Side-chain replacements in a minibinder against a Bacteroidota response regulator

The target is a response regulator from a Bacteroidota bacterium, possibly a single domain of it: MNRPVILFVDDEKLVLDTLLVQVRSAFGQRYDYEIAQSAEEAWDLLREYKEAQRRIVLLISDWLMPLEKGDSFLIRVAQQYPDIKLIMLSAYADEEAIGRAQRYANLFAFLRKPWEKDHLLHQIQKALQPTTP

The starting binder has 66 residues: MSLFEELLKELDEFLPYSGLYERLKYEAEKDGGKDPELYKEFKRVEKIYFEKRKKAKKLLEEVESQ

In silico complex, binder last:
């Protein structure tokens, strides 16, 4: 079964586990869920899924990560995988970083950490909404 | 309260401290110790963060073992 994939990227494992609990609880088996604890792991998954012809439809990434800030990461993802919807989460990002991501990565949404569960789920629902019912 | 409901509650309590800790750690490292009140607040939040992280992680393991 080739269910579409939601990918979460954050260097704090318990944040990834929280996202999995909240999002899987709401959307169930309509999607597969993947986690990455770094940009490098996320790139490996993006390549693997593309080779397997599996669709990653949504990527949700933290901004403040070791080695590569999330705005730079998301801009590069948008260039190579333009069909993936992108959401940025951050406890701390300056307005220049947010602006770069919005302009050059075409972010679907930006949310601050800590997020409200229902707000995150609403943004995910909107991002994954089909264009026709 | 079910074990899953306890997990959800504990994750809700963890998330604010995860975000606050991440921010204060970054600010304290950039400050380099010049503001002792910033360092005090960072250490206070760090203690709470690790306590909540440990509790949430334990509950998650318990839920996953079912």
């Amino acid at each position: 079964m080739n269910r579409p994939v939601i990918l979460f990227v954050d260097d704090e494992k318990l944040v990834l586990d929280t996202l999995l609990v909240q999002v899987r609880s709401a959307f169930g088996q309509r999607y597969d869920y993947e986690i990455a604890q770094s940009a490098e792991e996320a790139w490996d998954l993006l390549r693997e899924y593309k080779e397997a012809q599996r669709r990653i439809v949504l990527l949700i990434s933290d901004w403040l990560m070791p080695l590569e800030k999330g705005d730079s990461f998301l801009i590069r993802v948008a260039q190579q995988y333009p069909d993936i919807k992108l959401i940025m989460l951050s406890a701390y990002a300056d307005e220049e970083a947010i602006g770069r991501a919005q302009r050059y990565a075409n972010l679907f949404a930006f949310l601050r950490k800590p997020w409200e569960k229902d707000h995150l789920l609403h943004q995910i629902q909107k991002a994954l909404q089909p264009t026709t019912p | 309260m079910s074990l899953f409901e306890e997990l959800l509650k504990e994750l809700d309590e963890f998330l604010p401290y995860s975000g606050l800790y991440e921010r204060l750690k970054y600010e304290a490292e950039k400050d380099g110790g010049k503001d002792p009140e910033l360092y005090k607040e960072f250490k206070r939040v760090e203690k709470i963060y690790f306590e909540k992280r440990k509790k949430a992680k334990k509950l998650l393991e318990e839920v996953e073992s079912q």

The binder's first helix lies against target Leu14, Thr18 and Val21, then runs across loops carrying target Leu64, Ala91, Tyr92 and Lys113 to Trp115. Its second helix meets target Glu12, Leu14 and Asp17. All structures and effects on binding here are computed estimates, not measurements. Each mutant is built on, and compared with, the best design so far, which I call the template.

The predicted verdict on lysine in place of Glu22 plus asparagine in place of Leu60 is reduced binding. In the template, Glu22 forms a salt bridge with target Lys113, and Leu60 rests against target Asp17. The mutant cannot be placed reliably. Repulsion between the two lysines is plausible, but either replacement could be responsible.

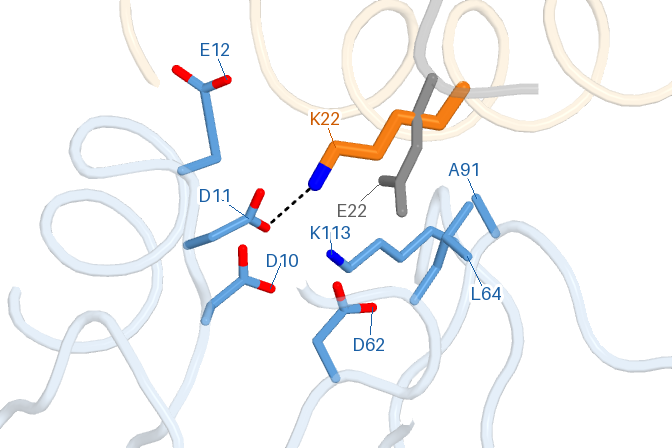
Lysine in place of Glu22 near target Asp62 and Lys113, with the old side chain gray, the new one orange and target residues blue. Here and below, any dashes link polar atoms that lie close in one sampled model; a bond that most other predictions lack is treated as absent in the text.

Putting tyrosine in place of Leu11 and valine in place of Ala56 hurts predicted binding. Leu11 sits against target Thr18 and Val21, while Ala56 grazes target Leu14. Both replacements add bulk and may crowd the target helix, though the new binding geometry is uncertain.

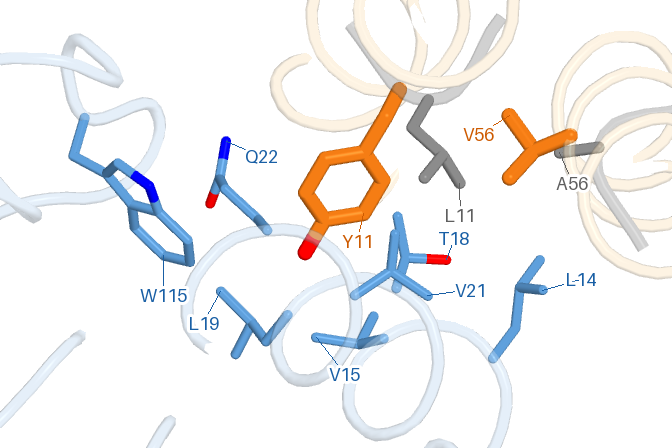
Tyrosine in place of Leu11 and valine in place of Ala56, near target Leu14, Thr18 and Val21.

Glutamate in place of Tyr49 with arginine in place of Lys57 is predicted to leave binding about unchanged, so the template stays. Target Glu12 loses both its hydrogen bond from binder Tyr49 and its salt bridge with binder Arg53, and the new arginine only brushes the target. Those polar links seem dispensable.

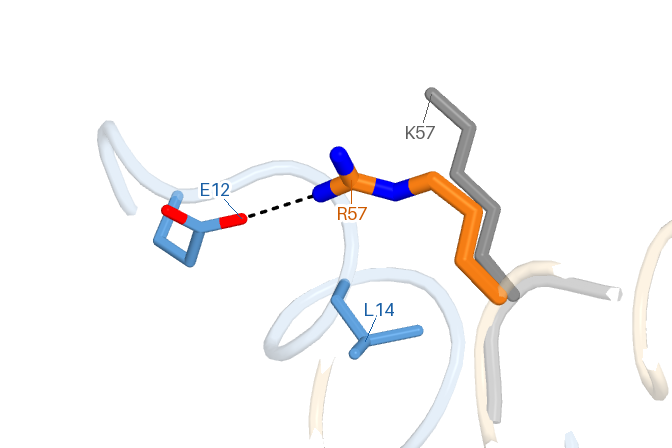
Arginine in place of Lys57, near target Glu12 and Leu14.

With arginine in place of Leu11 and phenylalanine in place of Leu15, modelled binding is far weaker than the template's. The two leucines cover target Thr18, Val21 and Trp115. A charge and a bulky ring may suit this largely nonpolar patch poorly, but there is no trustworthy mutant complex to inspect.

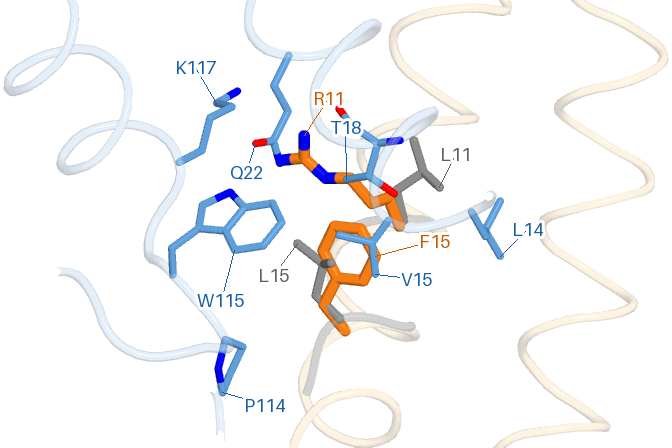
Arginine in place of Leu11 and phenylalanine in place of Leu15, overlaid on the template's pose near target Thr18 and Trp115.

When lysine goes in place of Arg53, binding is expected to stay about the same. Lysine keeps the salt bridge with target Glu12 and the contact with target Leu14, so either long, positive side chain appears to serve. The template keeps arginine.

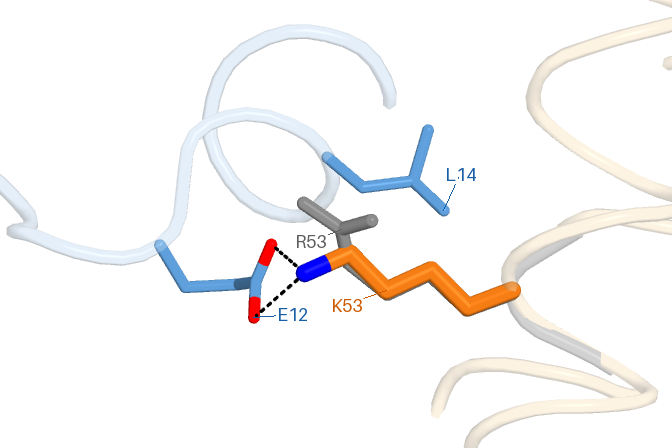
Lysine in place of Arg53, near target Glu12 and Leu14.

The computed verdict on serine in place of Gly19 is greatly improved binding. Glycine hardly reaches target Ala91 and Lys113, whereas serine settles against target Lys113 and Pro114. Binder Tyr26, Glu27 and Ala56 also gain contacts with target Trp63, Tyr92 and Leu14, respectively. A small side chain probably fills a gap and seats the binder better. This mutant becomes the template.

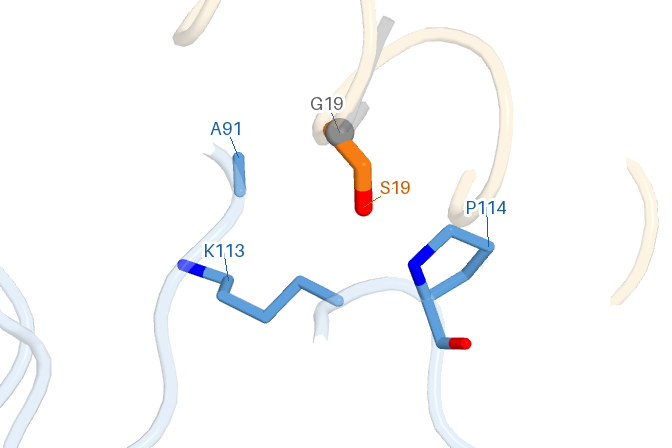
Serine in place of Gly19, near target Ala91, Lys113 and Pro114.

Tryptophan in place of Tyr17 together with leucine in place of Ala28 helps predicted binding, and both carry forward. Neither position touches the target consistently before or after, so the contacts do not explain the gain.

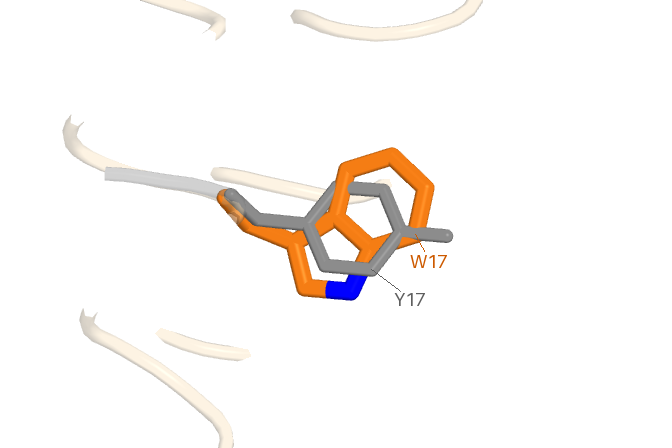
Tryptophan in place of Tyr17, with no target residue close enough to draw.

Tyrosine in place of Arg23 with valine in place of Asp31 is predicted to make little difference to binding. Arginine touches target Ala91 and Tyr92, while tyrosine keeps only Tyr92, and position 31 makes no lasting contact either way. The binder gains some packing on target Thr18 and Val21 and loses some on Pro114, perhaps an even trade. Neither replacement is kept.

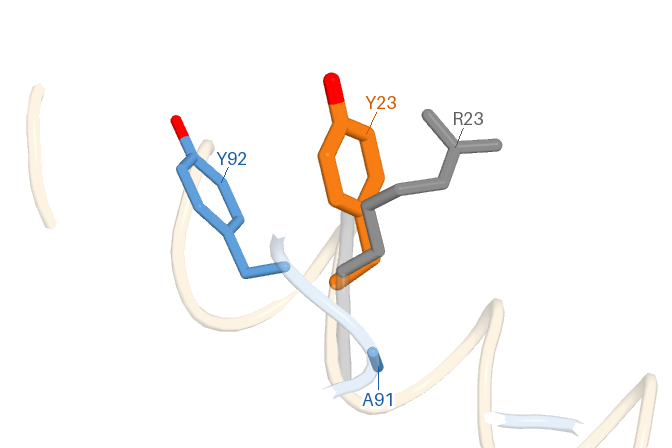
Tyrosine in place of Arg23, near target Ala91 and Tyr92.

With leucine in place of Phe4 and aspartate in place of Glu22, computed binding is weaker. Position 4 loses its light touch on target Val21. Aspartate keeps the salt bridge with target Lys113 but gives up glutamate's packing against target Leu64 and Ala91. Reach may therefore matter as well as charge, although the two replacements are not separated.

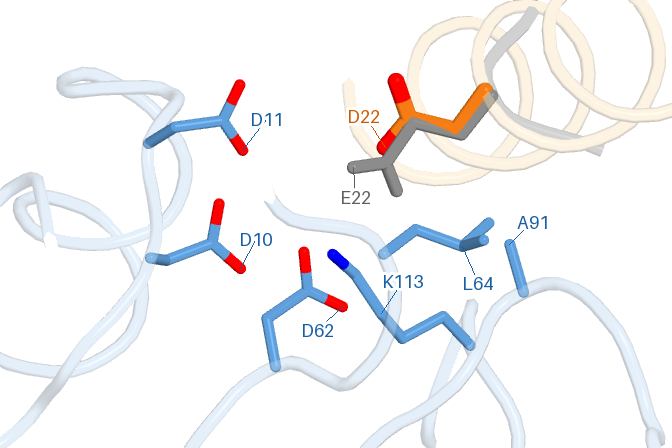
Aspartate in place of Glu22, near target Leu64, Ala91 and Lys113.

When tyrosine goes in place of Pro16 and phenylalanine in place of Ala56, binding is expected to weaken sharply. Tyrosine loses proline's slight contact with target Pro114, while phenylalanine meets target Leu14 as alanine does. Binder Leu15 and Ser19 also come away from Pro114, suggesting that the pair unsettles the first helix.

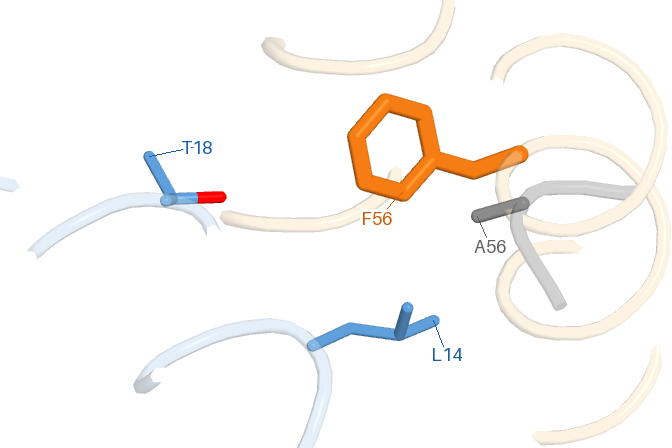
Phenylalanine in place of Ala56, near target Leu14 and Thr18.

The predicted verdict on methionine in place of Ser19 is greatly reduced binding. Methionine still touches target Lys113 and Pro114 and adds Ala91, but binder Arg23 loses its own contact with that alanine. Apparently there is room for a little more than glycine, but not for a long side chain.

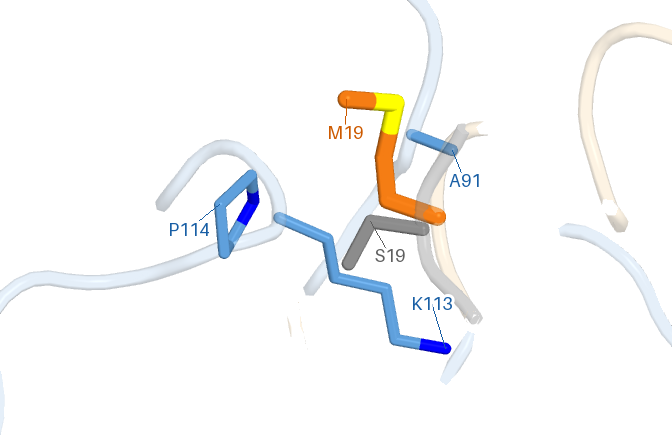
Methionine in place of Ser19, near target Ala91, Lys113 and Pro114.

Histidine in place of Arg53 plus glutamate in place of Ala56 badly hurts modelled binding. Both original residues lean on target Leu14, and the arginine pairs with target Glu12. No dependable pose emerges, but removing a positive charge and adding a negative one could be costly beside an acid and a leucine.

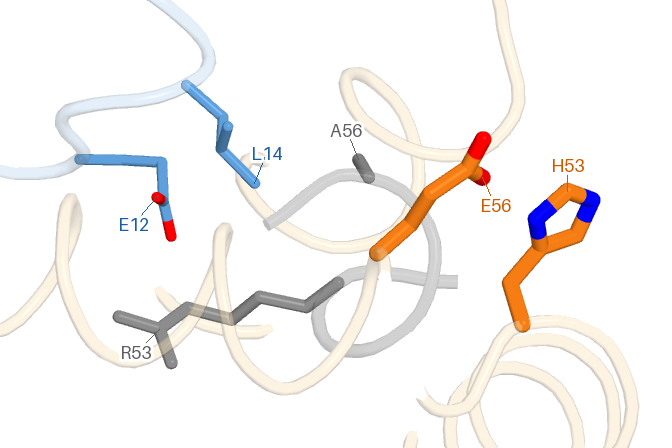
Histidine in place of Arg53 and glutamate in place of Ala56, overlaid on the template's pose near target Glu12 and Leu14.

Tyrosine in place of Arg23, this time alone, is predicted to leave binding much as it is. The ring covers target Ala91 and Tyr92 as arginine does, so it seems an equivalent packing partner. A new hydrogen bond from binder Glu27 to target Tyr92 brings no evident benefit, and the template stays.

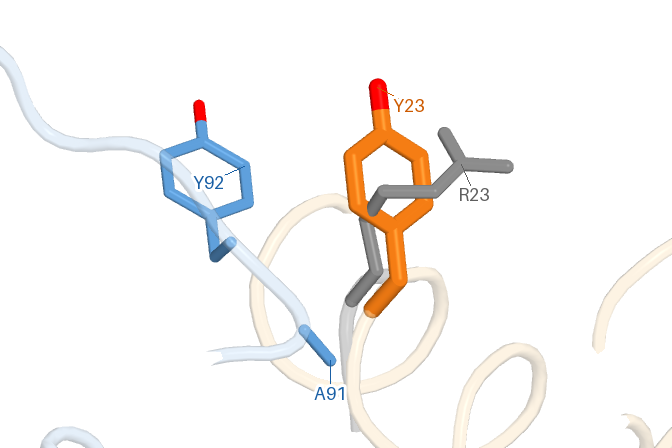
Tyrosine in place of Arg23, beside target Ala91 and Tyr92.

With leucine in place of Lys30 and methionine in place of Tyr39, predicted binding is stronger, and both join the template. Lysine's hydrogen bond to target Tyr92 gives way to nonpolar packing, which may suit the aromatic ring. Position 39 has no consistent target contact, but an indirect contribution remains possible.

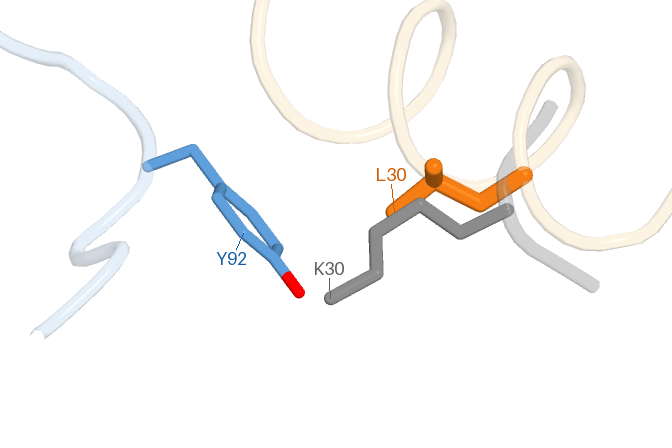
Leucine in place of Lys30, near target Tyr92.

When phenylalanine alone goes in place of Leu15, binding is expected to fall steeply. The ring keeps leucine's contacts with target Pro114 and Trp115 and adds Val15 and Lys113, but binder Leu11 loses contact with target Thr18. The larger residue may be prying its neighbor off the surface.

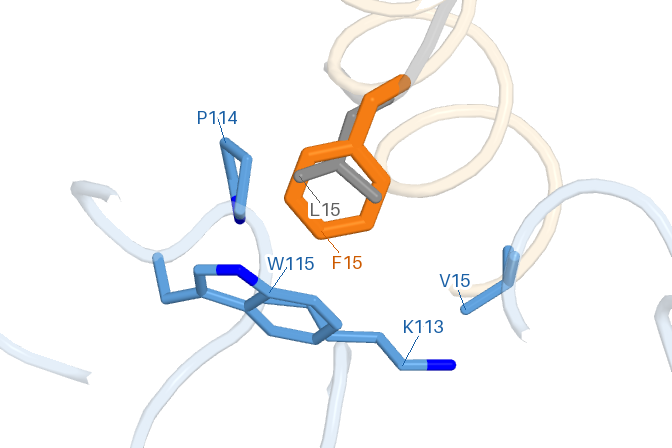
Phenylalanine in place of Leu15, near target Val15, Lys113, Pro114 and Trp115.

The computed verdict on threonine in place of Leu15 plus isoleucine in place of Ala56 is much weaker binding. Threonine holds target Trp115 but trades Pro114 for Thr18. Isoleucine presses on target Leu14, which alanine only skims in this template, and binder Leu60 leaves target Asp17. Too little nonpolar surface at one position or too much bulk at the other could explain it.

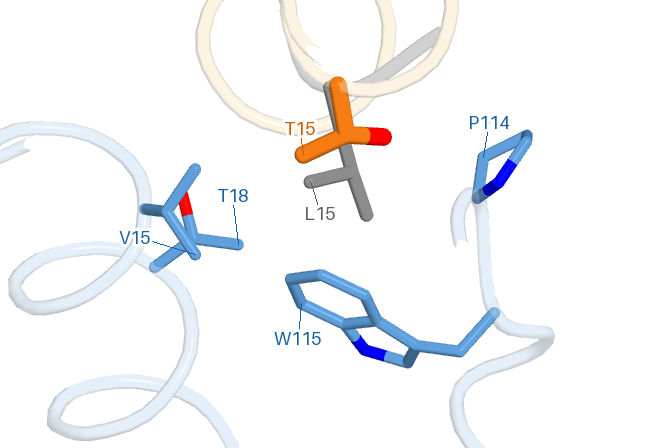
Threonine in place of Leu15, near target Thr18, Pro114 and Trp115.

Lysine in place of Pro16 with valine in place of Leu59 helps predicted binding, and both are kept. Position 16 still only grazes target Pro114, and position 59 stays off the interface. Elsewhere, binder Leu11 gains target Leu14 and binder Phe14 gains target Val15, while binder Leu8 loses target Val21. Removing a proline may let the helix relax, though neither replacement is tested alone.

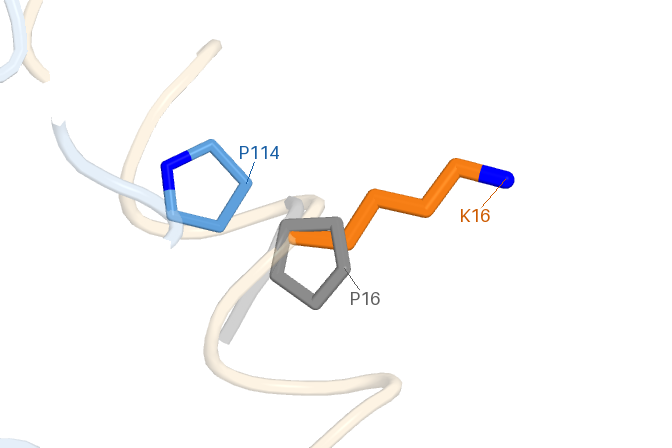
Lysine in place of Pro16, near target Pro114.

That mutant is the best overall, carrying Lys16, Trp17, Ser19, Leu28, Leu30, Met39 and Val59. Its interface is modelled with confidence, and it is predicted to bind far better than the start.

The final sequence is: MSLFEELLKELDEFLKWSSLYERLKYELELDGGKDPELMKEFKRVEKIYFEKRKKAKKVLEEVESQ

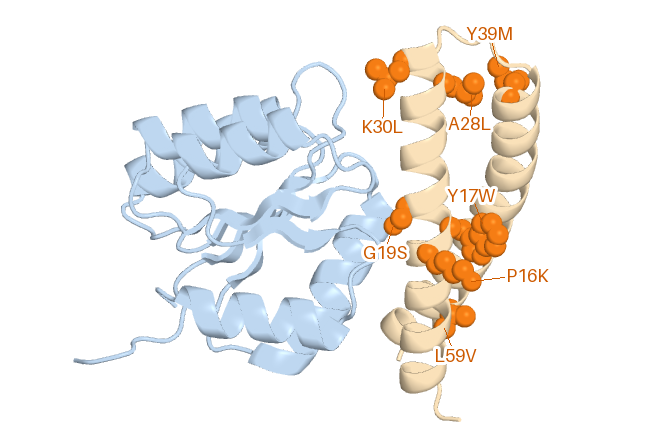
The final complex, with the target pale blue, the binder pale orange and side chains that differ from the start as orange spheres.

Against this target, the predictions favor a first helix with a nonpolar face: binder Phe4, Leu7, Leu11 and Phe14 along the target helix from Leu14 to Val21, and binder Leu15 on target Pro114 and Trp115. Size matters most clearly at binder positions 15, where leucine beats phenylalanine, and 19, where serine beats both glycine and methionine. The favored design also keeps Glu22 paired with target Lys113, lays Tyr26 across target Trp63, Leu64 and Tyr92, and may benefit from a nonpolar residue at position 30. There is more freedom at binder position 23 (arginine or tyrosine) and position 53 (arginine or lysine).

The predictions argue against extra bulk at binder positions 15 and 19. More tentatively, because the evidence comes from paired replacements, they also disfavor a large or charged residue at 11, a shorter or positive one at 22, and anything bigger than alanine at 56.